# Reading a nanobody interface with a NadR/Ttd14 AAA domain-containing protein

Target, a NadR/Ttd14 AAA domain-containing protein from Chloroflexota: MTNTPPTIAVVGPCASGKSTLIEKLKKRGYTAKHIAQEHSFVPDLWRKRAEPDVLIYLDVSFEESKQRQNISESPKSLYKNQIERLRHAREHADLFLNTTNLTPGEVFQQVQEYINQLKL

Starting nanobody: QVQLVESGGGLVQAGGSLRLSCGASGTSLRIDFMGWYRQASGKQRELVASITYRGRINYADSVKGRFTISRDNAKNTVYLQMNSLKPEDTAVYYCKAIGVSDGTLQHYWGQGTQVTVSS

This is the structural model for those sequences.
């Protein structure tokens, strides 16, 4: 095994909980990176930017995303554009986790359990 | 309900080959992790090989270079090609899968398939 700590990249639409998950992961000693794939016209930015050992995709519904951002009106087309830009990452994620009905603590718990299974 | 069905086990002479398959049925859900574990008589179950949805692979040291894991995501099926088999590979081989349902990890196990390697 290498002595290099594994790199975890987190992607997903706005308000999916990426920044909070990354903060919690860093506090536990992981190397974690936020990749703004949802805003990129480069389909595989996550790979080119980070070459992560583990790719985590956090999903969230359109309606929950609006509630988390405290926005009452937002075109669904902006959300759909983000989802399209995330397509390559979704197809290549090591874990796909829908966060719509989860707290930040629950998200972290599920991610940590999964990472432990990977025997990194 | 997800069910894992293994196939491809049997009796083979040392130096021979077998190919195991494991299909997941009863779900259209994405299966993020699939793998093979084995348990020899009187021993604890051990990881043999694992593969994630995007193809991240891990092998036990005892099988590196002899076994190859692969998966077909469209069929939710994992394969284990076992070459250069040795008598110590004799065990019941179990398929494992991990997916997410309602925000929680779900762990699934198959019933197992016997592999017997004679000298």
């Amino acid at each position: 095994m290498t002595n290099t700590p594994p790199t975890i990249a987190v992607v997903g639409p706005c308000a999916s909980g990426k920044s909070t998950l990354i903060e919690k992961l860093k506090k536990r000693g992981y190397t974690a990176k936020h990749i703004a794939q949802e805003h990129s016209f480069v389909p595989d930015l996550w790979r080119k930017r980070a070459e992560p050992d583990v790719l985590i995709y956090l999903d969230v519904s359109f309606e929950e995303s609006k509630q988390r951002q405290n926005i009452s009106e937002s075109p669904k087309s902006l959300y759909k554009n983000q989802i399209e830009r995330l397509r390559h990452a979704r197809e290549h994620a090591d874990l796909f986790l829908n966060t719509t009905n989860l707290t930040p603590g629950e998200v972290f718990q599920q991610v940590q359990e999964y990472i432990n299974q990977l025997k990194l | 309900q997800v069910q894992l069905v293994e196939s491809g086990g049997g009796l083979v002479q040392a130096g021979g080959s077998l190919r195991l398959s494991c299909g997941a049925s009863g779900t259209s859900l994405r299966i993020d992790f699939m793998g093979w574990y084995r348990q020899a008589s009187g021993k604890q179950r051990e990881l043999v090989a694992s593969i994630t949805y995007r193809g991240r692979i891990n092998y036990a040291d005892s099988v590196k270079g002899r076994f190859t894991i692969s998966r077909d995501n469209a069929k939710n099926t994992v394969y284990l090609q076992m070459n250069s088999l040795k008598p110590e590979d004799t065990a019941v081989y179990y398929c494992k899968a991990i997916g997410v349902s309602d925000g929680t990890l779900q762990h699934y196990w198959g019933q197992g398939t016997q592999v017997t390697v004679s000298s």

The site spans target residues Arg90 to Leu97, a loop bearing Pro52 and Asp53, and the C-terminal helix from Gln110 to Leu118. The binder's CDR1 lies across the middle, CDR2 faces the acidic loops, and CDR3 meets the helix. Each chain is numbered sequentially, without an antibody numbering scheme.

All structures and changes in binding are computational predictions, untested by experiment. Each variant is built on, and compared with, the best design so far, called the template.

## CDR2 and the neighboring loops

I57T ranks better and becomes the template. Neither isoleucine nor threonine keeps a steady hold on the target from this CDR2 position. Nearby, the backbone of binder Arg54 gains a hydrogen bond to target Asp94, while CDR1 loses some contacts, so the benefit is presumably indirect.

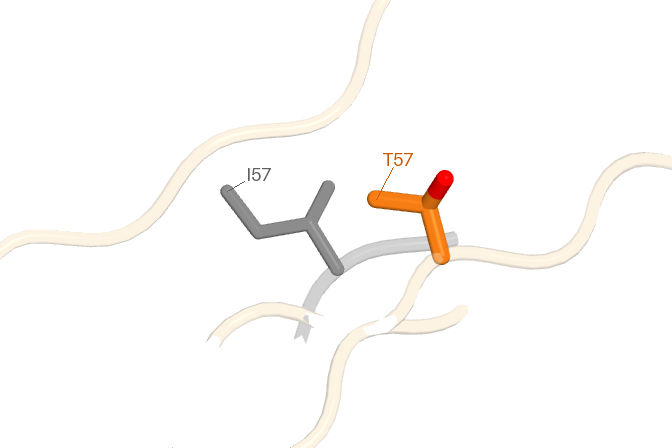
The I57T mutation, with the old side chain gray and the new one orange; target residues, blue in other close-ups, are too distant to appear. Here and below, any dashes link polar atoms that lie close in one sampled model; the discussion ignores those that don't recur across predictions.

Y53R+D102G+T104I is a better predicted binder and is carried forward. Binder Arg53, like the tyrosine before it, only grazes target Glu91, Ala93 and Asp94. Position 102 stays out of contact, and binder Ile104 rests against target Gln110 as threonine did. A more positive charge may suit the acidic surface, but no single mutation can be credited.

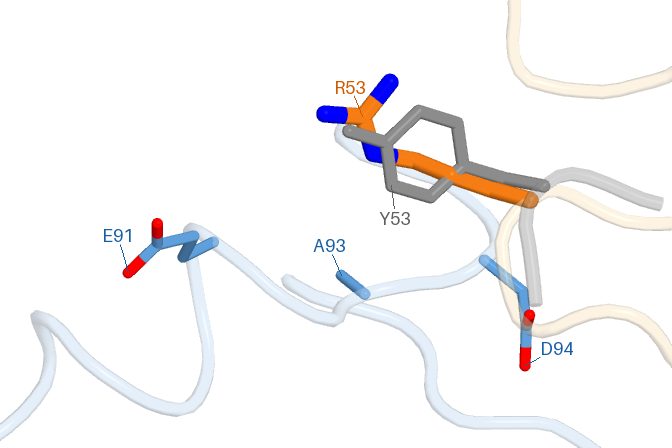
Y53R beside target Glu91, Ala93 and Asp94.

D32N+T52S+N58D is disfavored by the calculation. Binder residue 32 shifts its hydrogen bond from the backbone of target Phe96 to that of Asp94. Position 52 loses its bond to target Asp94, and position 58 its bond to the backbone of target Leu118. A thinner polar network is a plausible cause, though each mutation's share is unknown.

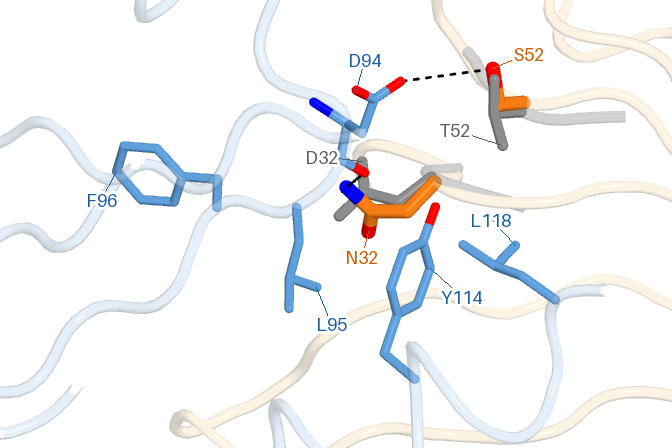
D32N and T52S with target Asp94, Leu95, Phe96, Tyr114 and Leu118.

## Along the target's C-terminal helix

L105R ranks worse. Binder Leu105, in CDR3, lies against target Glu113 and Tyr114 while its backbone hydrogen-bonds to target Gln110. Arginine gives up all of this for contact with target Leu95, and binder Asp32 loses hydrogen bonds too. A long, charged side chain seems ill suited to leucine's place on the helix.

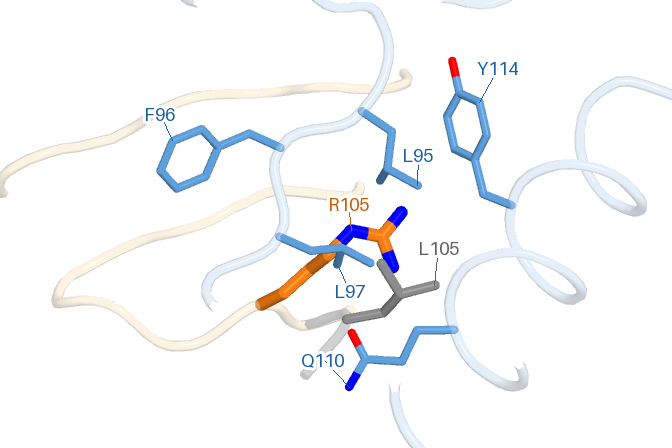
L105R near target Leu95, Gln110 and Tyr114, with the old binder overlaid on the new pose.

S50Y leaves the ranking about the same and is not kept. Binder Ser50, in CDR2, has no stable contact, whereas tyrosine reaches target Leu118 and hydrogen-bonds to its backbone. The backbone of binder Arg54 meanwhile lets go of target Asp94, which may offset the gain.

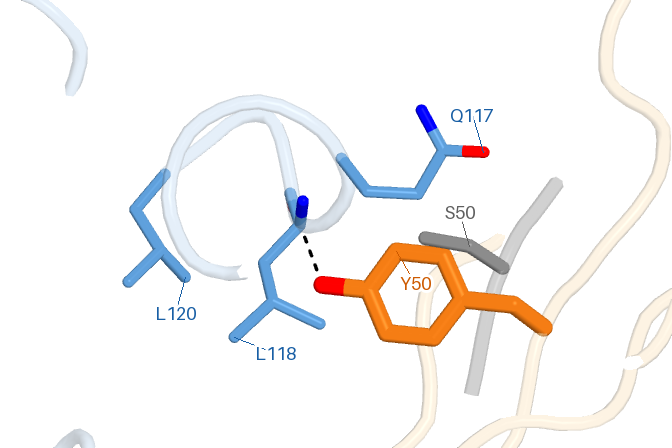
S50Y with target Gln117, Leu118 and Leu120.

## The acidic loops and the CDR3 tip

R54Y+Y59D+G103N is a far poorer predicted binder. Binder Arg54 forms a salt bridge with target Asp94, hydrogen-bonds to the backbones of target Pro52 and Asp53, and leans on target Trp46 and His92. Tyrosine retains only the histidine contact. Binder position 59 remains off the interface, while Asn103 reaches target Asn98 and Thr100. This variant alone cannot apportion the damage.

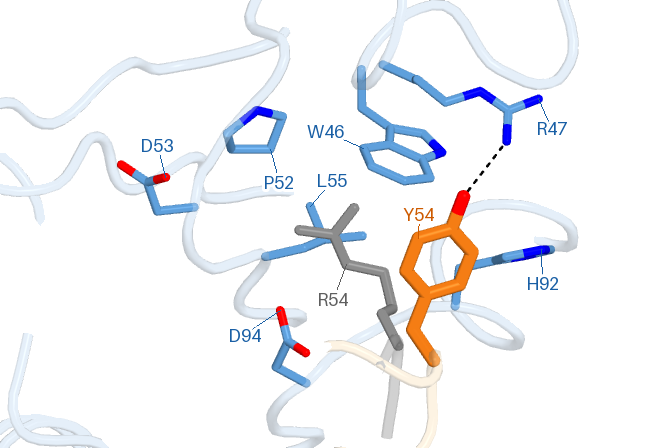
R54Y from the triple variant, among target Trp46, Pro52, Asp53, His92 and Asp94.

On its own, R54Y ranks worse. Tyrosine touches target His92 and finds a hydrogen bond to target Arg47, but the salt bridge and the bonds to the target backbone disappear. Arginine's positive guanidinium group can engage a carboxylate and backbone carbonyls together, which a neutral hydroxyl probably cannot match.

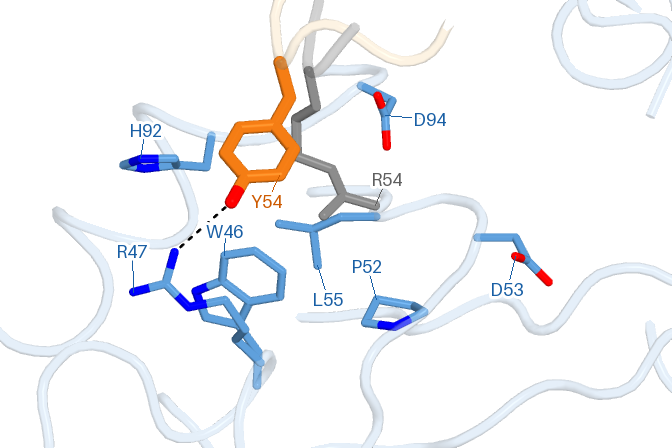
R54Y alone, with target Arg47, Pro52, Asp53, His92 and Asp94.

The calculation strongly disfavors G103V. At the CDR3 tip, binder Gly103 just brushes target Leu97, Asn98, Leu102 and Gln110. Valine makes firmer contact with target Leu102, so lost contacts do not explain the result. The loop may need a backbone shape that a β-branched residue resists.

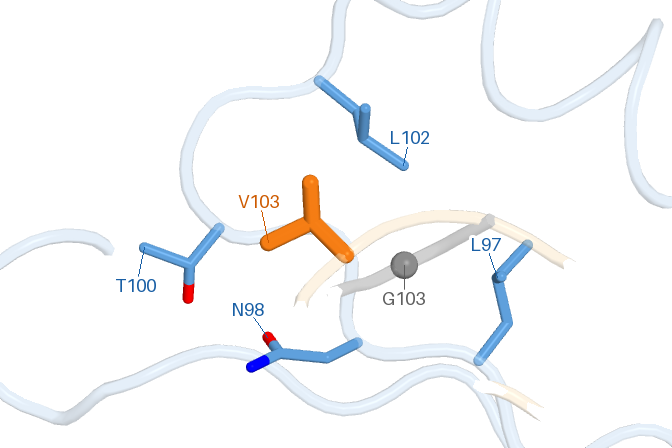
G103V facing target Leu97, Asn98, Thr100 and Leu102.

G103N is a poorer predicted binder. Unlike glycine, asparagine settles against target Asn98 and Leu102 and hydrogen-bonds to the backbone of target Thr100. Polar and nonpolar replacements both add contacts yet lose ground, suggesting that glycine's small size or flexibility matters more.

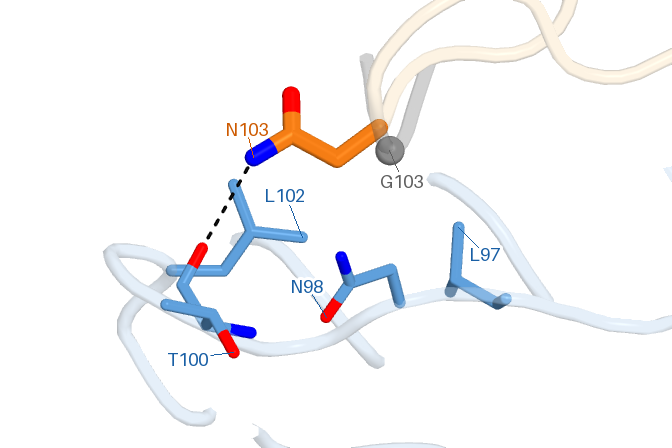
G103N facing target Leu97, Asn98, Thr100 and Leu102.

## The target's strand and adjoining helices

R30Y ranks far worse. Binder Arg30, in CDR1, hydrogen-bonds to the backbones of target Arg90 and Ala93 and lies against target Phe96. Tyrosine keeps the Ala93 and Phe96 contacts but misses Arg90, and binder Asp32 and Arg54 also lose hydrogen bonds. The rigid ring may unsettle the surrounding interface.

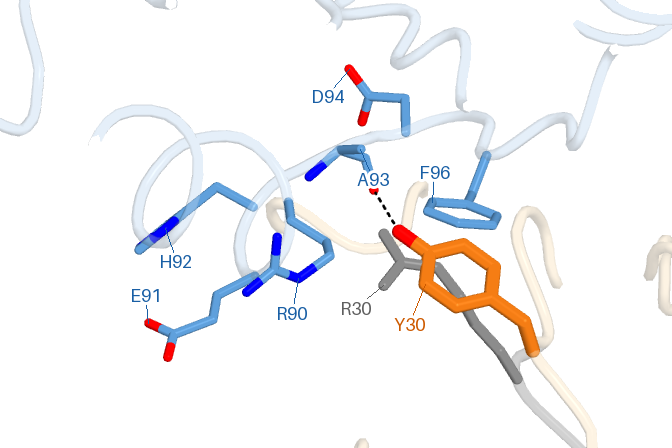
R30Y with target Arg90, Ala93, Asp94 and Phe96.

L105Y is disfavored. Tyrosine turns toward target Leu95, Leu97 and Gln110, abandoning leucine's contacts with target Glu113 and Tyr114 and its backbone bond to Gln110. Binder Ile104 and His107 lose helix contacts as well. Like arginine, this larger residue appears to disturb how CDR3 sits.

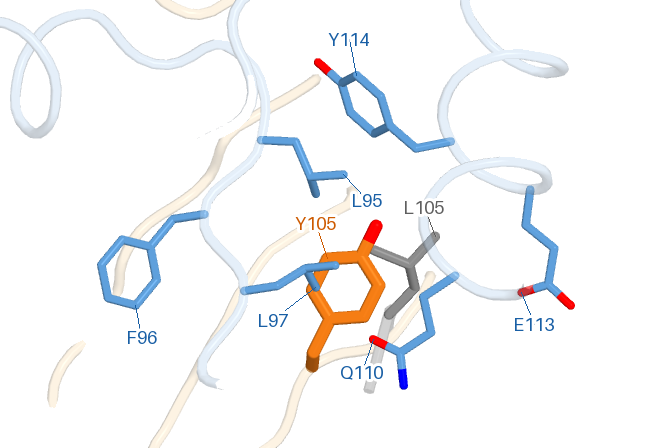
L105Y amid target Leu95, Leu97, Gln110, Glu113 and Tyr114.

F33L is favored by the calculation and joins the template. In CDR1, leucine meets target Gln117 and Leu118 just as phenylalanine does, while binder Asp32 loses its backbone bond to target Tyr114. The contacts do not explain the gain, although a smaller hydrophobic side chain may fit the helix more comfortably.

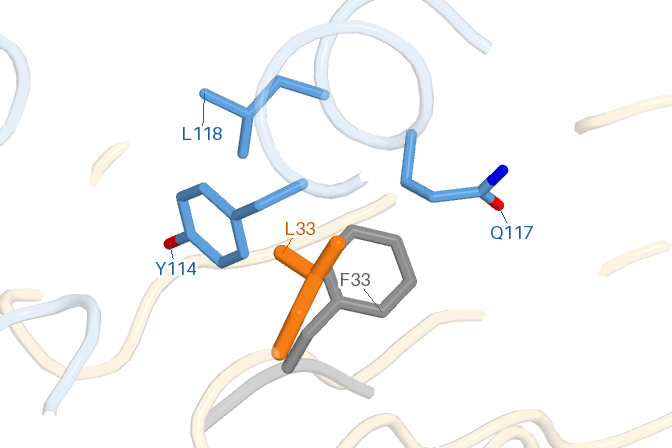
F33L against target Tyr114, Gln117 and Leu118.

S28D+T52R+V100T ranks worse. Binder Arg52 replaces threonine's hydrogen bond to target Asp94 with a salt bridge and also reaches target Asp53 and Leu118. However, binder Arg54 loses part of its hold on that same Asp94, and binder Asn58 its bond to Leu118. Position 28 stays clear of the target, and position 100 remains marginal. The arginines may compete, but no mutation is isolated here.

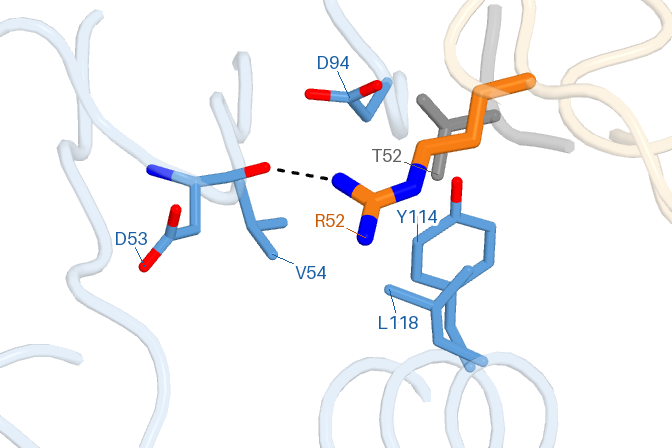
T52R with target Asp53, Asp94 and Leu118.

L33S gives a poorer predicted binder. Where leucine fits against target Gln117 and Leu118, serine only skims target Tyr114 and Leu118. Taken with the phenylalanine result, this suggests that position 33 prefers moderate hydrophobic bulk, and that shrinking it helps only up to a point.

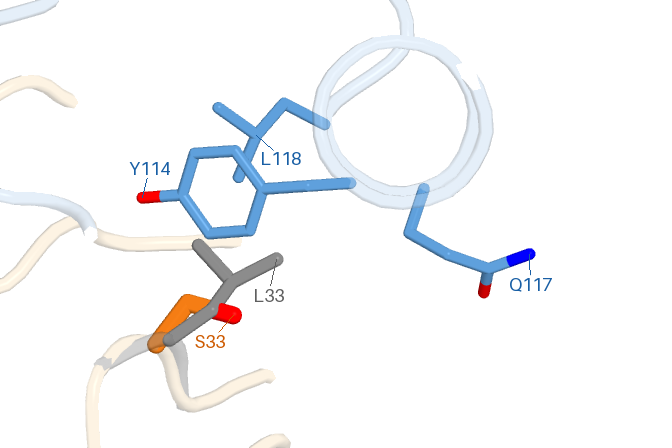
L33S opposite target Tyr114, Gln117 and Leu118.

L105Y, now on the template containing Leu33, ranks far worse. Tyrosine again trades target Glu113 and Tyr114 for Leu95 and Leu97, and binder Ile104 and His107 again lose helix contacts. A new hydrogen bond from binder Tyr37 to target Gln117 apparently cannot compensate.

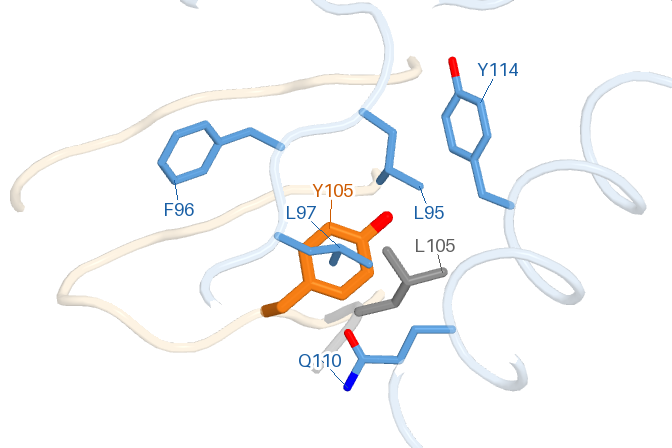
L105Y near target Leu95, Leu97, Gln110 and Tyr114, with the old binder overlaid on the new pose.

## Around target Asp94 and the interface rim

T52R+R56F+V100T ranks about level with the template, which stays. Binder Arg52 again forms a salt bridge with target Asp94 as binder Arg54 loses contacts there. Phenylalanine removes binder Arg56's salt bridge to target Asp53, while binder Thr100 gains a hydrogen bond to the backbone of target Phe96. These gains and losses may cancel.

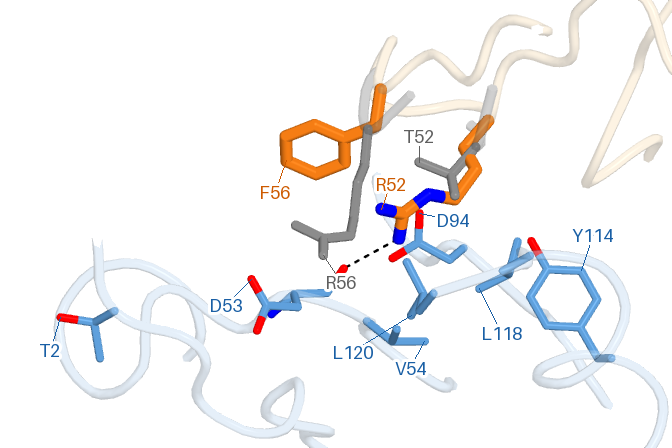
T52R and R56F with target Asp53, Asp94, Leu118 and Leu120.

S101R makes little difference to the ranking and is not adopted. Neither side chain at this CDR3 position steadily engages the target, so the added charge seems to have no partner.

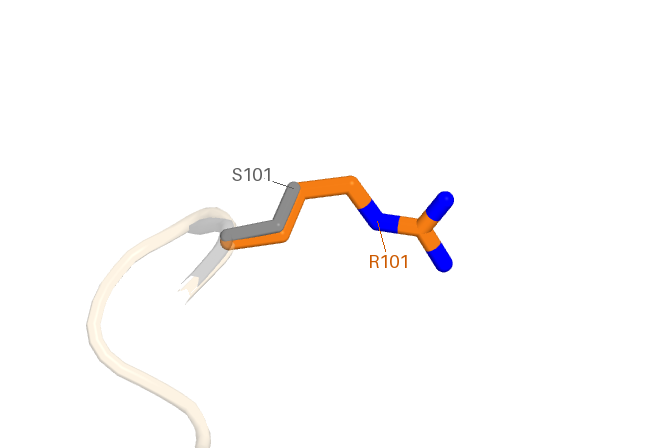
S101R, with no target residue near enough to draw.

S28D alone is also neutral in the calculation and is left out. Serine and aspartate both lack lasting target contacts from this CDR1 position. The earlier decline with S28D+T52R+V100T therefore more likely arises from the other mutations.

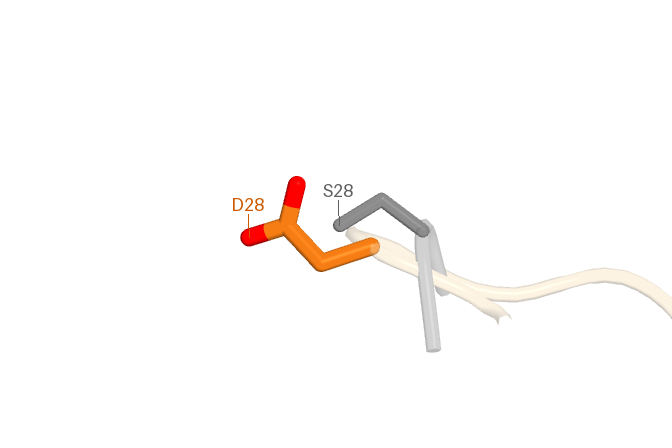
S28D, with no target residue within drawing range.

R30I ranks worse. Isoleucine keeps none of arginine's contacts with target Arg90, Ala93 and Phe96, and its side chain cannot donate hydrogen bonds. Together with R30Y, this points to a need for a long, flexible donor.

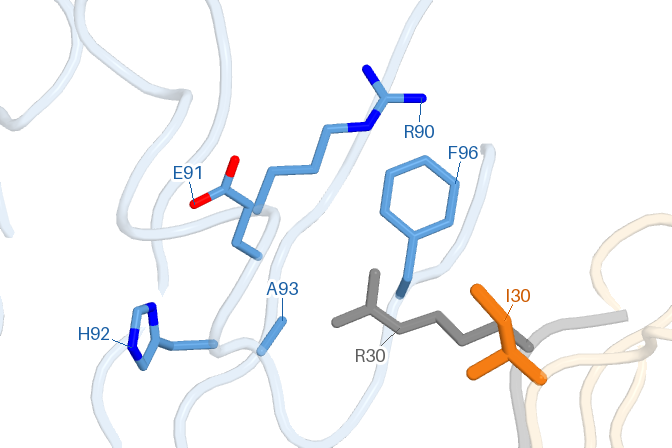
R30I beside target Arg90, Ala93 and Phe96.

## The interface as a whole

The best design carries F33L+Y53R+I57T+D102G+T104I. It is a far better predicted binder than the starting nanobody, and its interface is modelled with confidence.

Final sequence: QVQLVESGGGLVQAGGSLRLSCGASGTSLRIDLMGWYRQASGKQRELVASITRRGRTNYADSVKGRFTISRDNAKNTVYLQMNSLKPEDTAVYYCKAIGVSGGILQHYWGQGTQVTVSS

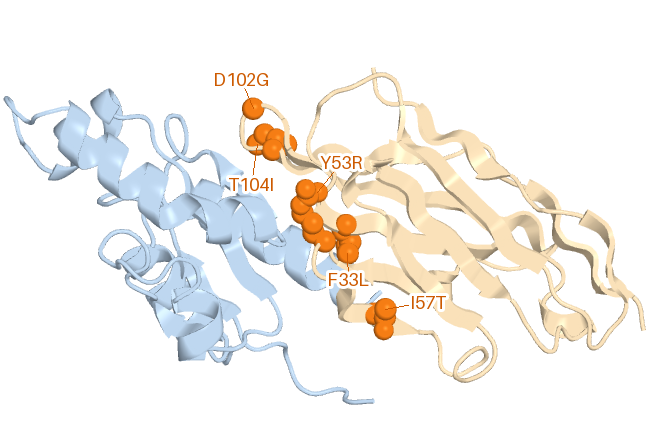
The final complex, with the target pale blue, the binder pale orange and the side chains that differ from the start as orange spheres.

The predictions favor arginine at binder positions 30 and 54, where it bonds to the target backbone and, at 54, pairs with target Asp94. Binder Asp32, Thr52, Arg56 and Asn58 add supporting contacts, though they are tested only in combinations. Against the target's C-terminal helix, leucine is preferred at binder positions 33 and 105, with glycine at 103 in the CDR3 tip. Binder Thr57 is favored without direct contact, and Arg53, Gly102 and Ile104 are favored as a group.

The calculations argue against replacing Arg30 or Arg54, adding a side chain at 103, enlarging 105, or making 33 small and polar. On this target, they reward preserving the polar network and the fit along the helix more than adding contacts.